Side-chain edits in a minibinder against a bacterial DUF4303 domain-containing protein

The target was a bacterial DUF4303 domain-containing protein.

Target sequence: MDFQVLQLKIEAAARAAFEQVRNKYAGQSFCGYALYSDSDAITVCPAVNSTDHLNKMIAGDPDDAIYYRWSPGEWDHEFEGAECFKDISNLLYNEVMSMQSAERHRDYKEKVYECCVAALESLKKEGFFSDMSESGVLVFTVSDDTNALECDWIARLNRNELAQEFQNWIGG

Starting minibinder sequence: GLTVAELFFRDKKLLARGSFRAMLELIPEDKREAVGEFLEANIDAISDGTSDWEADMARIREIFNS

Backbone model:
């Protein structure tokens, strides 16, 4: 698999998915965008959080504000725009189904996750997320596994103050 | 309240539903009945988070490989 091409495909799909949400909910303010994969790297899915939704969740459970900010599973537009990733997930599925060793699958997964994080970094550098709130967050995570790199990914995608908030919360 | 670890695990379970939805769109036509049978048998446990998540994903992967 050509991972440089995969990263460009993920970047294009992530852009299209967020544009669909922006258009569908044109009056909303957004405070989070995420991509997530699974523990086999077969899928890539998006999620978006609105500022109104975040505020509602915090008002109902103020002691867990950091959880609601950083946790795409709780977001109001989780999985919206996922159809933009169908062709990517087909490519990933076919690659995984052709694999003959656990070691090759492990190396493959790390490259797929890196493509997702790098795609979000590229979009950030272009100013694609500049309409999000000052405390808006970018997340990449793996849906059915704990990954030691998640703090490193958050630190790459977010300004230091926000990344430190997550690191203190998860380590606390 | 839930601990930090319990909250983090809750988020992972919620996202795994999205991963399942995305995998269902990829299922070859000749495998869809087998996945449907697995989901029908396990949907309540998956939905409320009482299932063994790693085992559920491994079972779906086995169906993909069959």
């Amino acid at each position: 698999m050509d991972f440089q091409v995969l990263q460009l495909k993920i970047e294009a799909a992530a852009r299209a998915a967020f544009e669909q949400v922006r258009n569908k909910y044109a009056g909303q303010s957004f405070c989070g965008y995420a991509l997530y994969s699974d523990s086999d790297a077969i899928t890539v899915c998006p999620a978006v959080n609105s500022t109104d939704h975040l505020n509602k969740m915090i008002a109902g459970d103020p002691d867990d504000a950091i959880y609601y900010r950083w946790s795409p599973g709780e977001w109001d537009h989780e999985f919206e725009g996922a159809e933009c990733f169908k062709d990517i997930s087909n490519l990933l599925y076919n690659e995984v189904m052709s694999m003959q060793s656990a070691e090759r699958h492990r190396d493959y997964k790390e490259k797929v996750y890196e493509c997702c994080v790098a795609a979000l970094e590229s979009l950030k550098k272009e100013g694609f997320f500049s309409d999000m709130s000052e405390s808006g967050v970018l997340v990449f995570t793996v849906s059915d596994d704990t990954n030691a790199l998640e703090c490193d990914w958050i630190a790459r995608l977010n300004r230091n103050e926000l990344a430190q908030e997550f690191q203190n919360w998860i380590g606390g | 309240g839930l601990t930090v670890a319990e909250l983090f695990f809750r988020d992972k379970k919620l996202l795994a539903r999205g991963s399942f939805r995305a995998m269902l769109e990829l299922i070859p036509e000749d495998k869809r009945e087998a996945v449907g049978e697995f989901l029908e048998a396990n949907i309540d446990a998956i939905s409320d988070g009482t299932s063994d998540w790693e085992a559920d994903m491994a079972r779906i992967r086995e169906i993909f490989n069959s």

All structures and changes in binding were computed, and none was measured.

1. Per the model, E25N+L26F probably impaired recognition of the target severely. Binder Leu26 had rested against Ser89, Asn90 and Tyr93 on a target helix, while binder Glu25 only grazed target Lys86. The variant could not be placed reliably on the target. Phenylalanine may have been too bulky, but neither edit was tried alone. The starting design was retained.

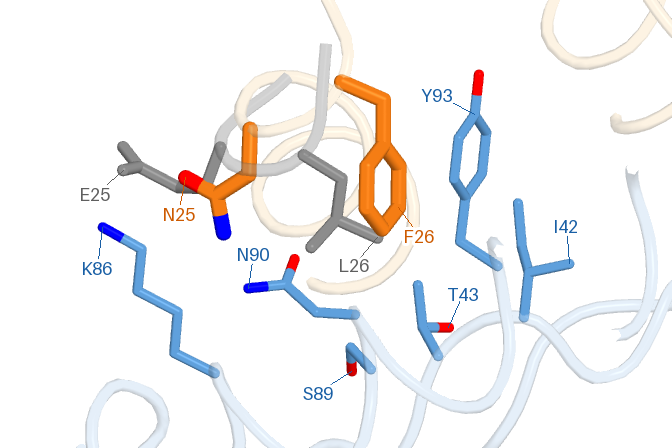
E25N+L26F near target Lys86, Ser89, Asn90 and Tyr93, with old side chains gray, new ones orange and target residues blue. Here and below, any dashes link polar atoms that lie close in one sampled model; the text follows the consensus of the predictions, so the two can differ.

2. With L7N+R10I, the prediction left the best design so far as much the better binder. Binder Leu7 had lain against target Asp64, Tyr67 and Trp169, and binder Arg10 had hydrogen-bonded to Tyr67 and formed a salt bridge with target Glu74. No dependable complex emerged. Polar asparagine may have suited the aromatic neighbours poorly, though the edits were not separated.

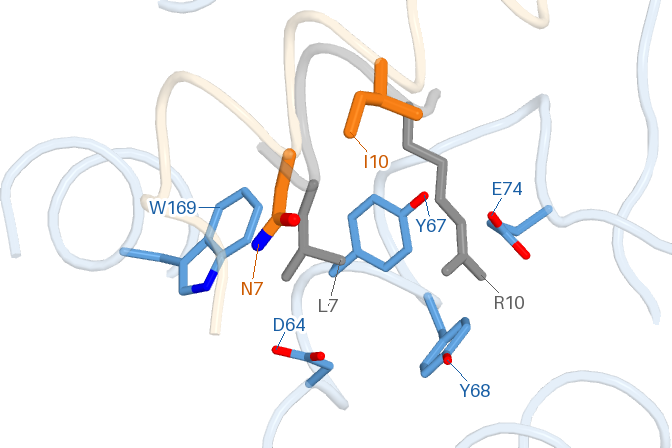
L7N+R10I beside target Asp64, Tyr67, Glu74 and Trp169.

3. The takeaway for K13T was that predicted binding deteriorated sharply. Binder Lys13 had only brushed target Ser143, and the variant's position on the target was uncertain, so the contacts did not explain the loss.

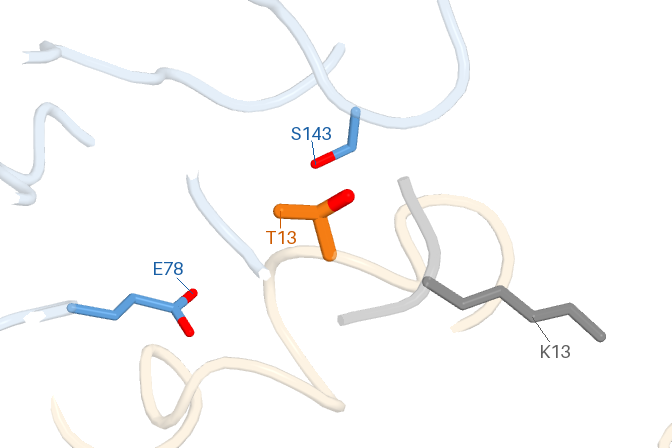
K13T with target Glu78 and Ser143.

4. According to the model, F8R probably enhanced recognition of the target. Phe8, in the binder's first helix, had leaned on target Thr146 and Ile170. Arginine lay against target Trp169 and Ile170, hydrogen-bonded to Asn147 and formed a salt bridge with Glu150. Its hydrocarbon stem and charged tip apparently suited a hydrophobic patch with an acidic edge. Among other shifts, binder Ser19 switched its hydrogen bond from target Ser143 to Thr43. F8R was carried forward.

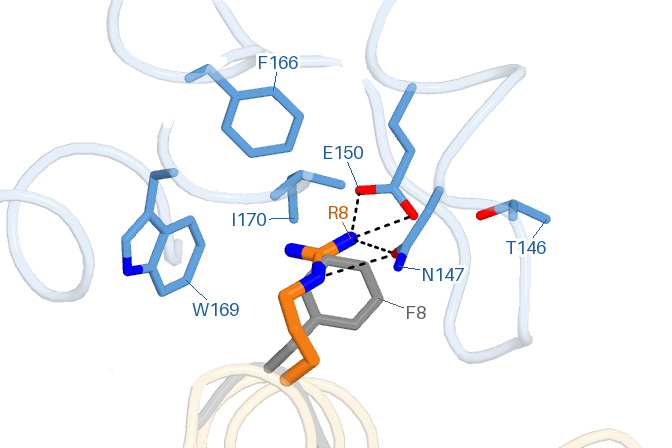
F8R among target Asn147, Glu150, Trp169 and Ile170.

5. Had D11S+G18V gone ahead, the best design so far was expected to remain the better binder by a wide margin. Binder Asp11 had contacted target Tyr67 and Ser71 and hydrogen-bonded to the Gly73 backbone. Serine kept only Tyr67, perhaps because it was too short to reach further. Binder Val18 pressed against target Tyr36 and Phe79, while binder Ser19 and Met23 lost hold of target Thr43. This trial alone could not apportion the loss.

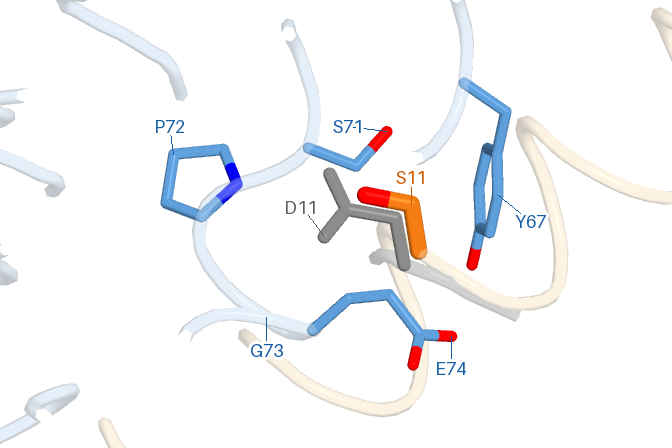
D11S beside target Tyr67, Ser71 and Gly73.

6. For V4L, the upshot was that computed binding held steady. Leucine met target Trp169 and Ile170 as binder Val4 had, although binder Leu7 lost contact with Trp169. This hydrophobic patch seemed to accept either aliphatic side chain, and valine stayed.

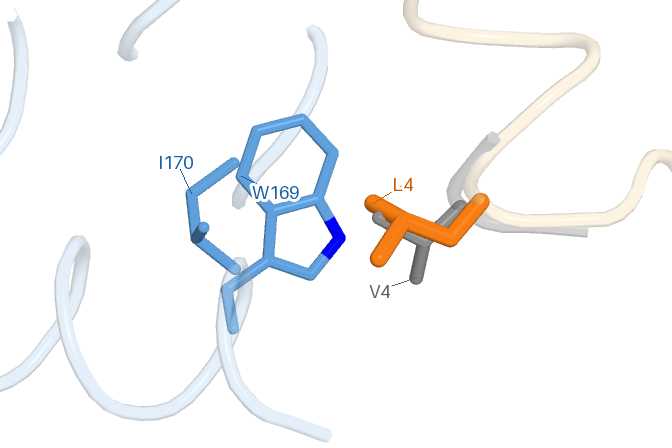
V4L next to target Trp169 and Ile170.

7. In the model, K12M+R21I probably weakened recognition of the target. Binder Lys12 had formed a salt bridge with target Glu150 and hydrogen bonds to Thr141 and the backbones of Val142 and Asp144. Methionine, lacking the charged amine, merely lay along target Ser143, Asp144 and Asp145, and binder Arg8 lost its bond to target Asn147. Binder Ile21 met target Phe79 as arginine had. The missing polar bonds were a plausible cause, but R21I may have contributed.

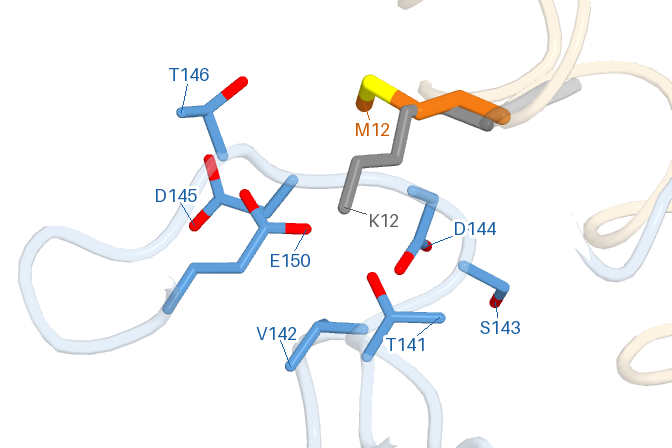
K12M among target Thr141, Val142, Asp144 and Glu150.

8. Against G18V alone, the best design so far was predicted to stay the better binder. Binder Gly18 had made little contact, whereas valine pressed on target Tyr36, Glu78 and Phe79, and binder Ser19 again lost its bond to target Thr43. Glycine may have let the helix sit closer. The larger loss in trial 5 suggested that D11S had done additional harm.

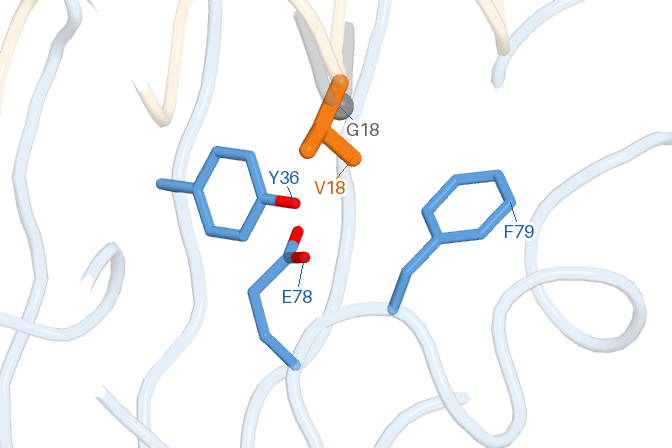
G18V facing target Tyr36, Glu78 and Phe79.

9. The takeaway for S19H was that modelled binding deteriorated. Histidine kept binder Ser19's hydrogen bond to target Thr43, added bonds to Ser143 and the Ser37 backbone, and contacted Tyr36 and Asp38. However, binder Arg10 lost its bond to target Tyr67, and binder Met23 parted from target Asp38. Fitting the ring in may have cost more than its contacts returned.

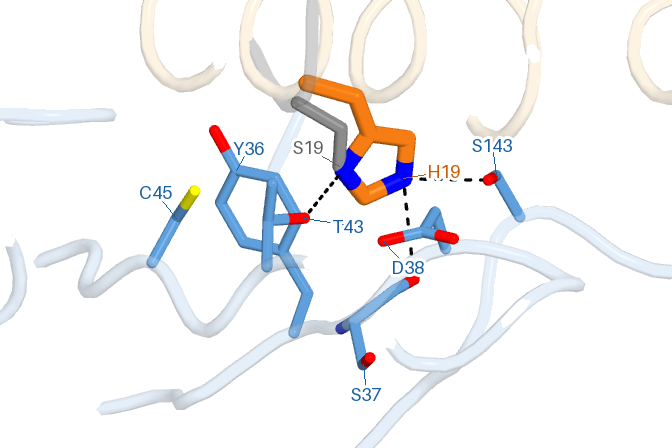
S19H among target Tyr36, Ser37, Asp38, Thr43 and Ser143.

10. Per the model, S47V probably improved recognition of the target. Ser47, in the binder's second helix, had only skimmed target Ser143 and Asp144, and valine was similarly marginal against these and Asp145. The contacts did not account for the gain. S47V was carried forward with F8R.

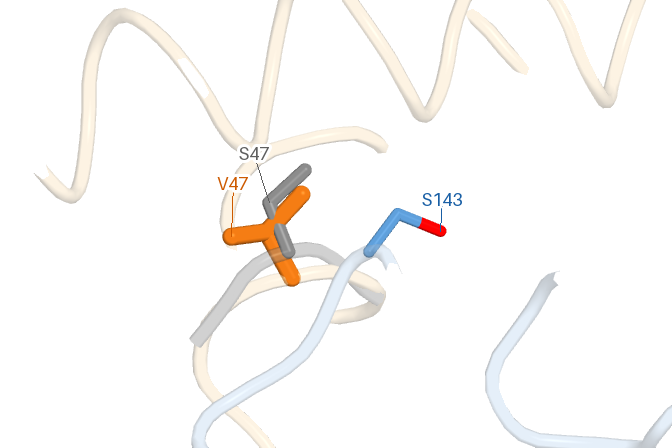
S47V near target Ser143.

11. With R10M, the variant was expected to roughly match the best design so far. Methionine gave up binder Arg10's hydrogen bond to target Tyr67 and salt bridge with Glu74, scarcely reaching either residue. Those bonds therefore seemed dispensable, which hinted that trial 2 had suffered from L7N or from isoleucine's branched shape. Arginine stayed.

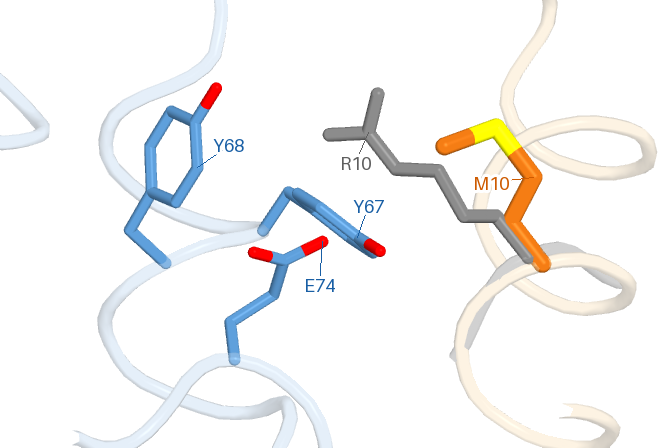
R10M beside target Tyr67, Tyr68 and Glu74.

12. For L14F+R21K, predicted binding came out about level. Binder Phe14 lay on target Gly73 and Glu74 as leucine had, and binder Lys21 took arginine's place against target Phe79. Preserving hydrophobicity at one position and positive charge at the other may have sufficed. Neither edit was kept.

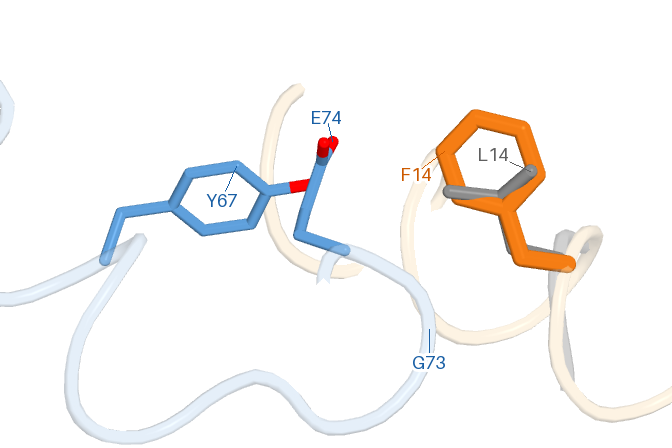
L14F near target Tyr67, Gly73 and Glu74.

13. As modelled, R21F probably impaired recognition of the target. Phenylalanine still contacted target Phe79, while binder Lys12 no longer nestled against target Asp144. Together with trials 7 and 12, this suggested that binder position 21 preferred a flexible, positive side chain, possibly because target Glu78 lay nearby.

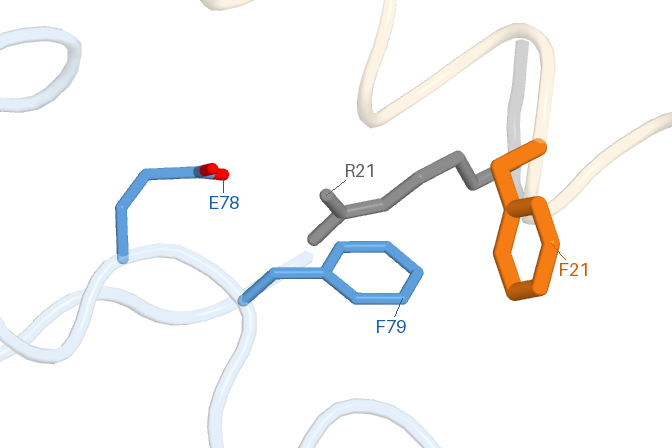
R21F next to target Glu78 and Phe79.

14. Had K12R been adopted, the best design so far would have been about matched in predicted binding. Arginine lost binder Lys12's hydrogen bonds to target Thr141 and Val142, but kept the Asp144 backbone bond and Glu150 salt bridge. It also paired with target Asp145 and hydrogen-bonded to Asn147. Either positive residue appeared to suit this acidic site, and lysine stayed.

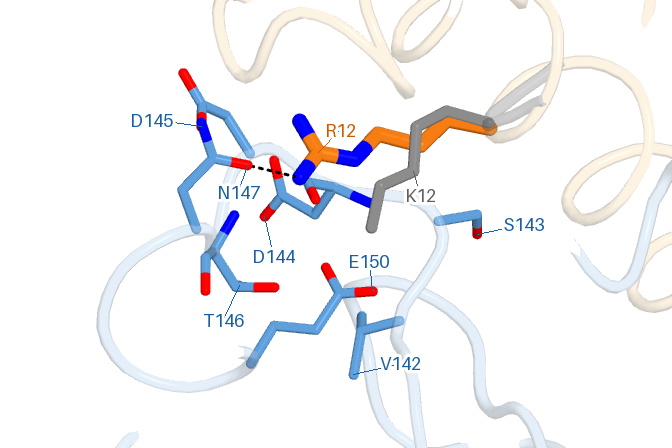
K12R among target Asp144, Asp145, Asn147 and Glu150.

15. The takeaway for R61Y was that computed binding held steady. Arg61, in the binder's third helix, had paired with target Asp40 in the starting design, but by now only grazed target Met97. Tyrosine did likewise, so little seemed at stake. The edit was set aside.

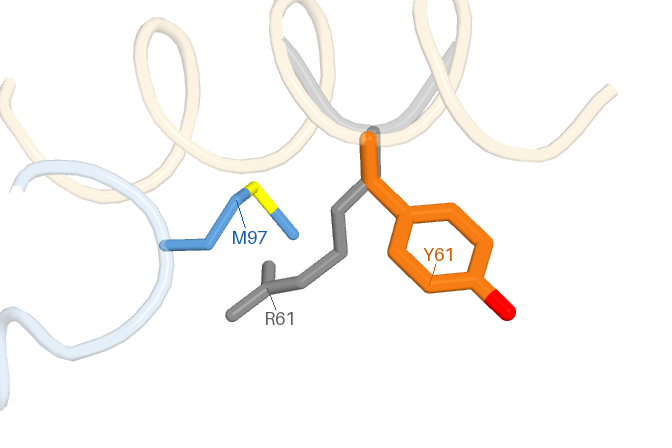
R61Y near target Met97.

16. Per the model, V4I+D56R probably enhanced recognition of the target. Binder Ile4 rested on target Trp169 as valine had. Binder Asp56 had sat close to the similarly negative target Asp40, and arginine turned that encounter into a salt bridge. Elsewhere, binder Leu7 gained contact with target Asp64, and binder Ile60 parted from target Met97. Charge reversal was the likelier explanation, but neither edit was isolated. Both were kept.

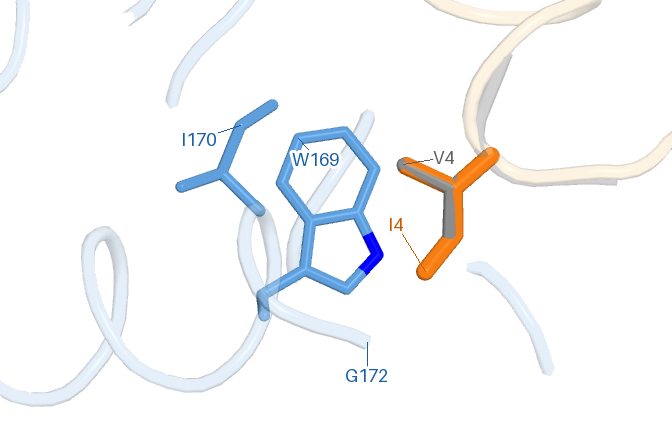
V4I beside target Trp169, Ile170 and Gly172.

The best design overall carried V4I+F8R+S47V+D56R and was predicted to bind far better than the start, with a confidently modelled interface.

Final sequence: GLTIAELRFRDKKLLARGSFRAMLELIPEDKREAVGEFLEANIDAIVDGTSDWEARMARIREIFNS

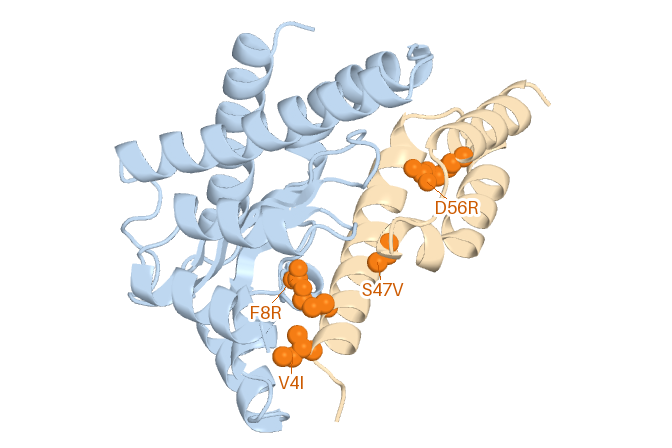
The whole final complex, with the target pale blue, the binder pale orange and the side chains of V4I+F8R+S47V+D56R as orange spheres.

The predictions favored a binder whose first helix carried most of the interface, with positive charge facing the target's acidic residues. That meant arginine at binder position 8 and lysine or arginine at 12, both reaching target Glu150, and arginine or lysine at 21 beside target Glu78 and Phe79. Beyond that helix, they favored binder Val47, whose backbone hydrogen-bonded to that of target Asp145 in the final complex, and binder Arg56 opposite target Asp40, although Arg56 was tried only with Ile4.

Binder position 4 accepted aliphatic side chains against target Trp169, and binder positions 10, 14 and 61 showed some latitude. The predictions also favored keeping binder Lys13 and, on the evidence of paired edits, Leu7, Asp11 and Leu26. The changes to avoid were added bulk at binder Gly18 or Ser19, even when it brought new contacts, and loss of the positive side chain at 13, at 21 or probably at 12.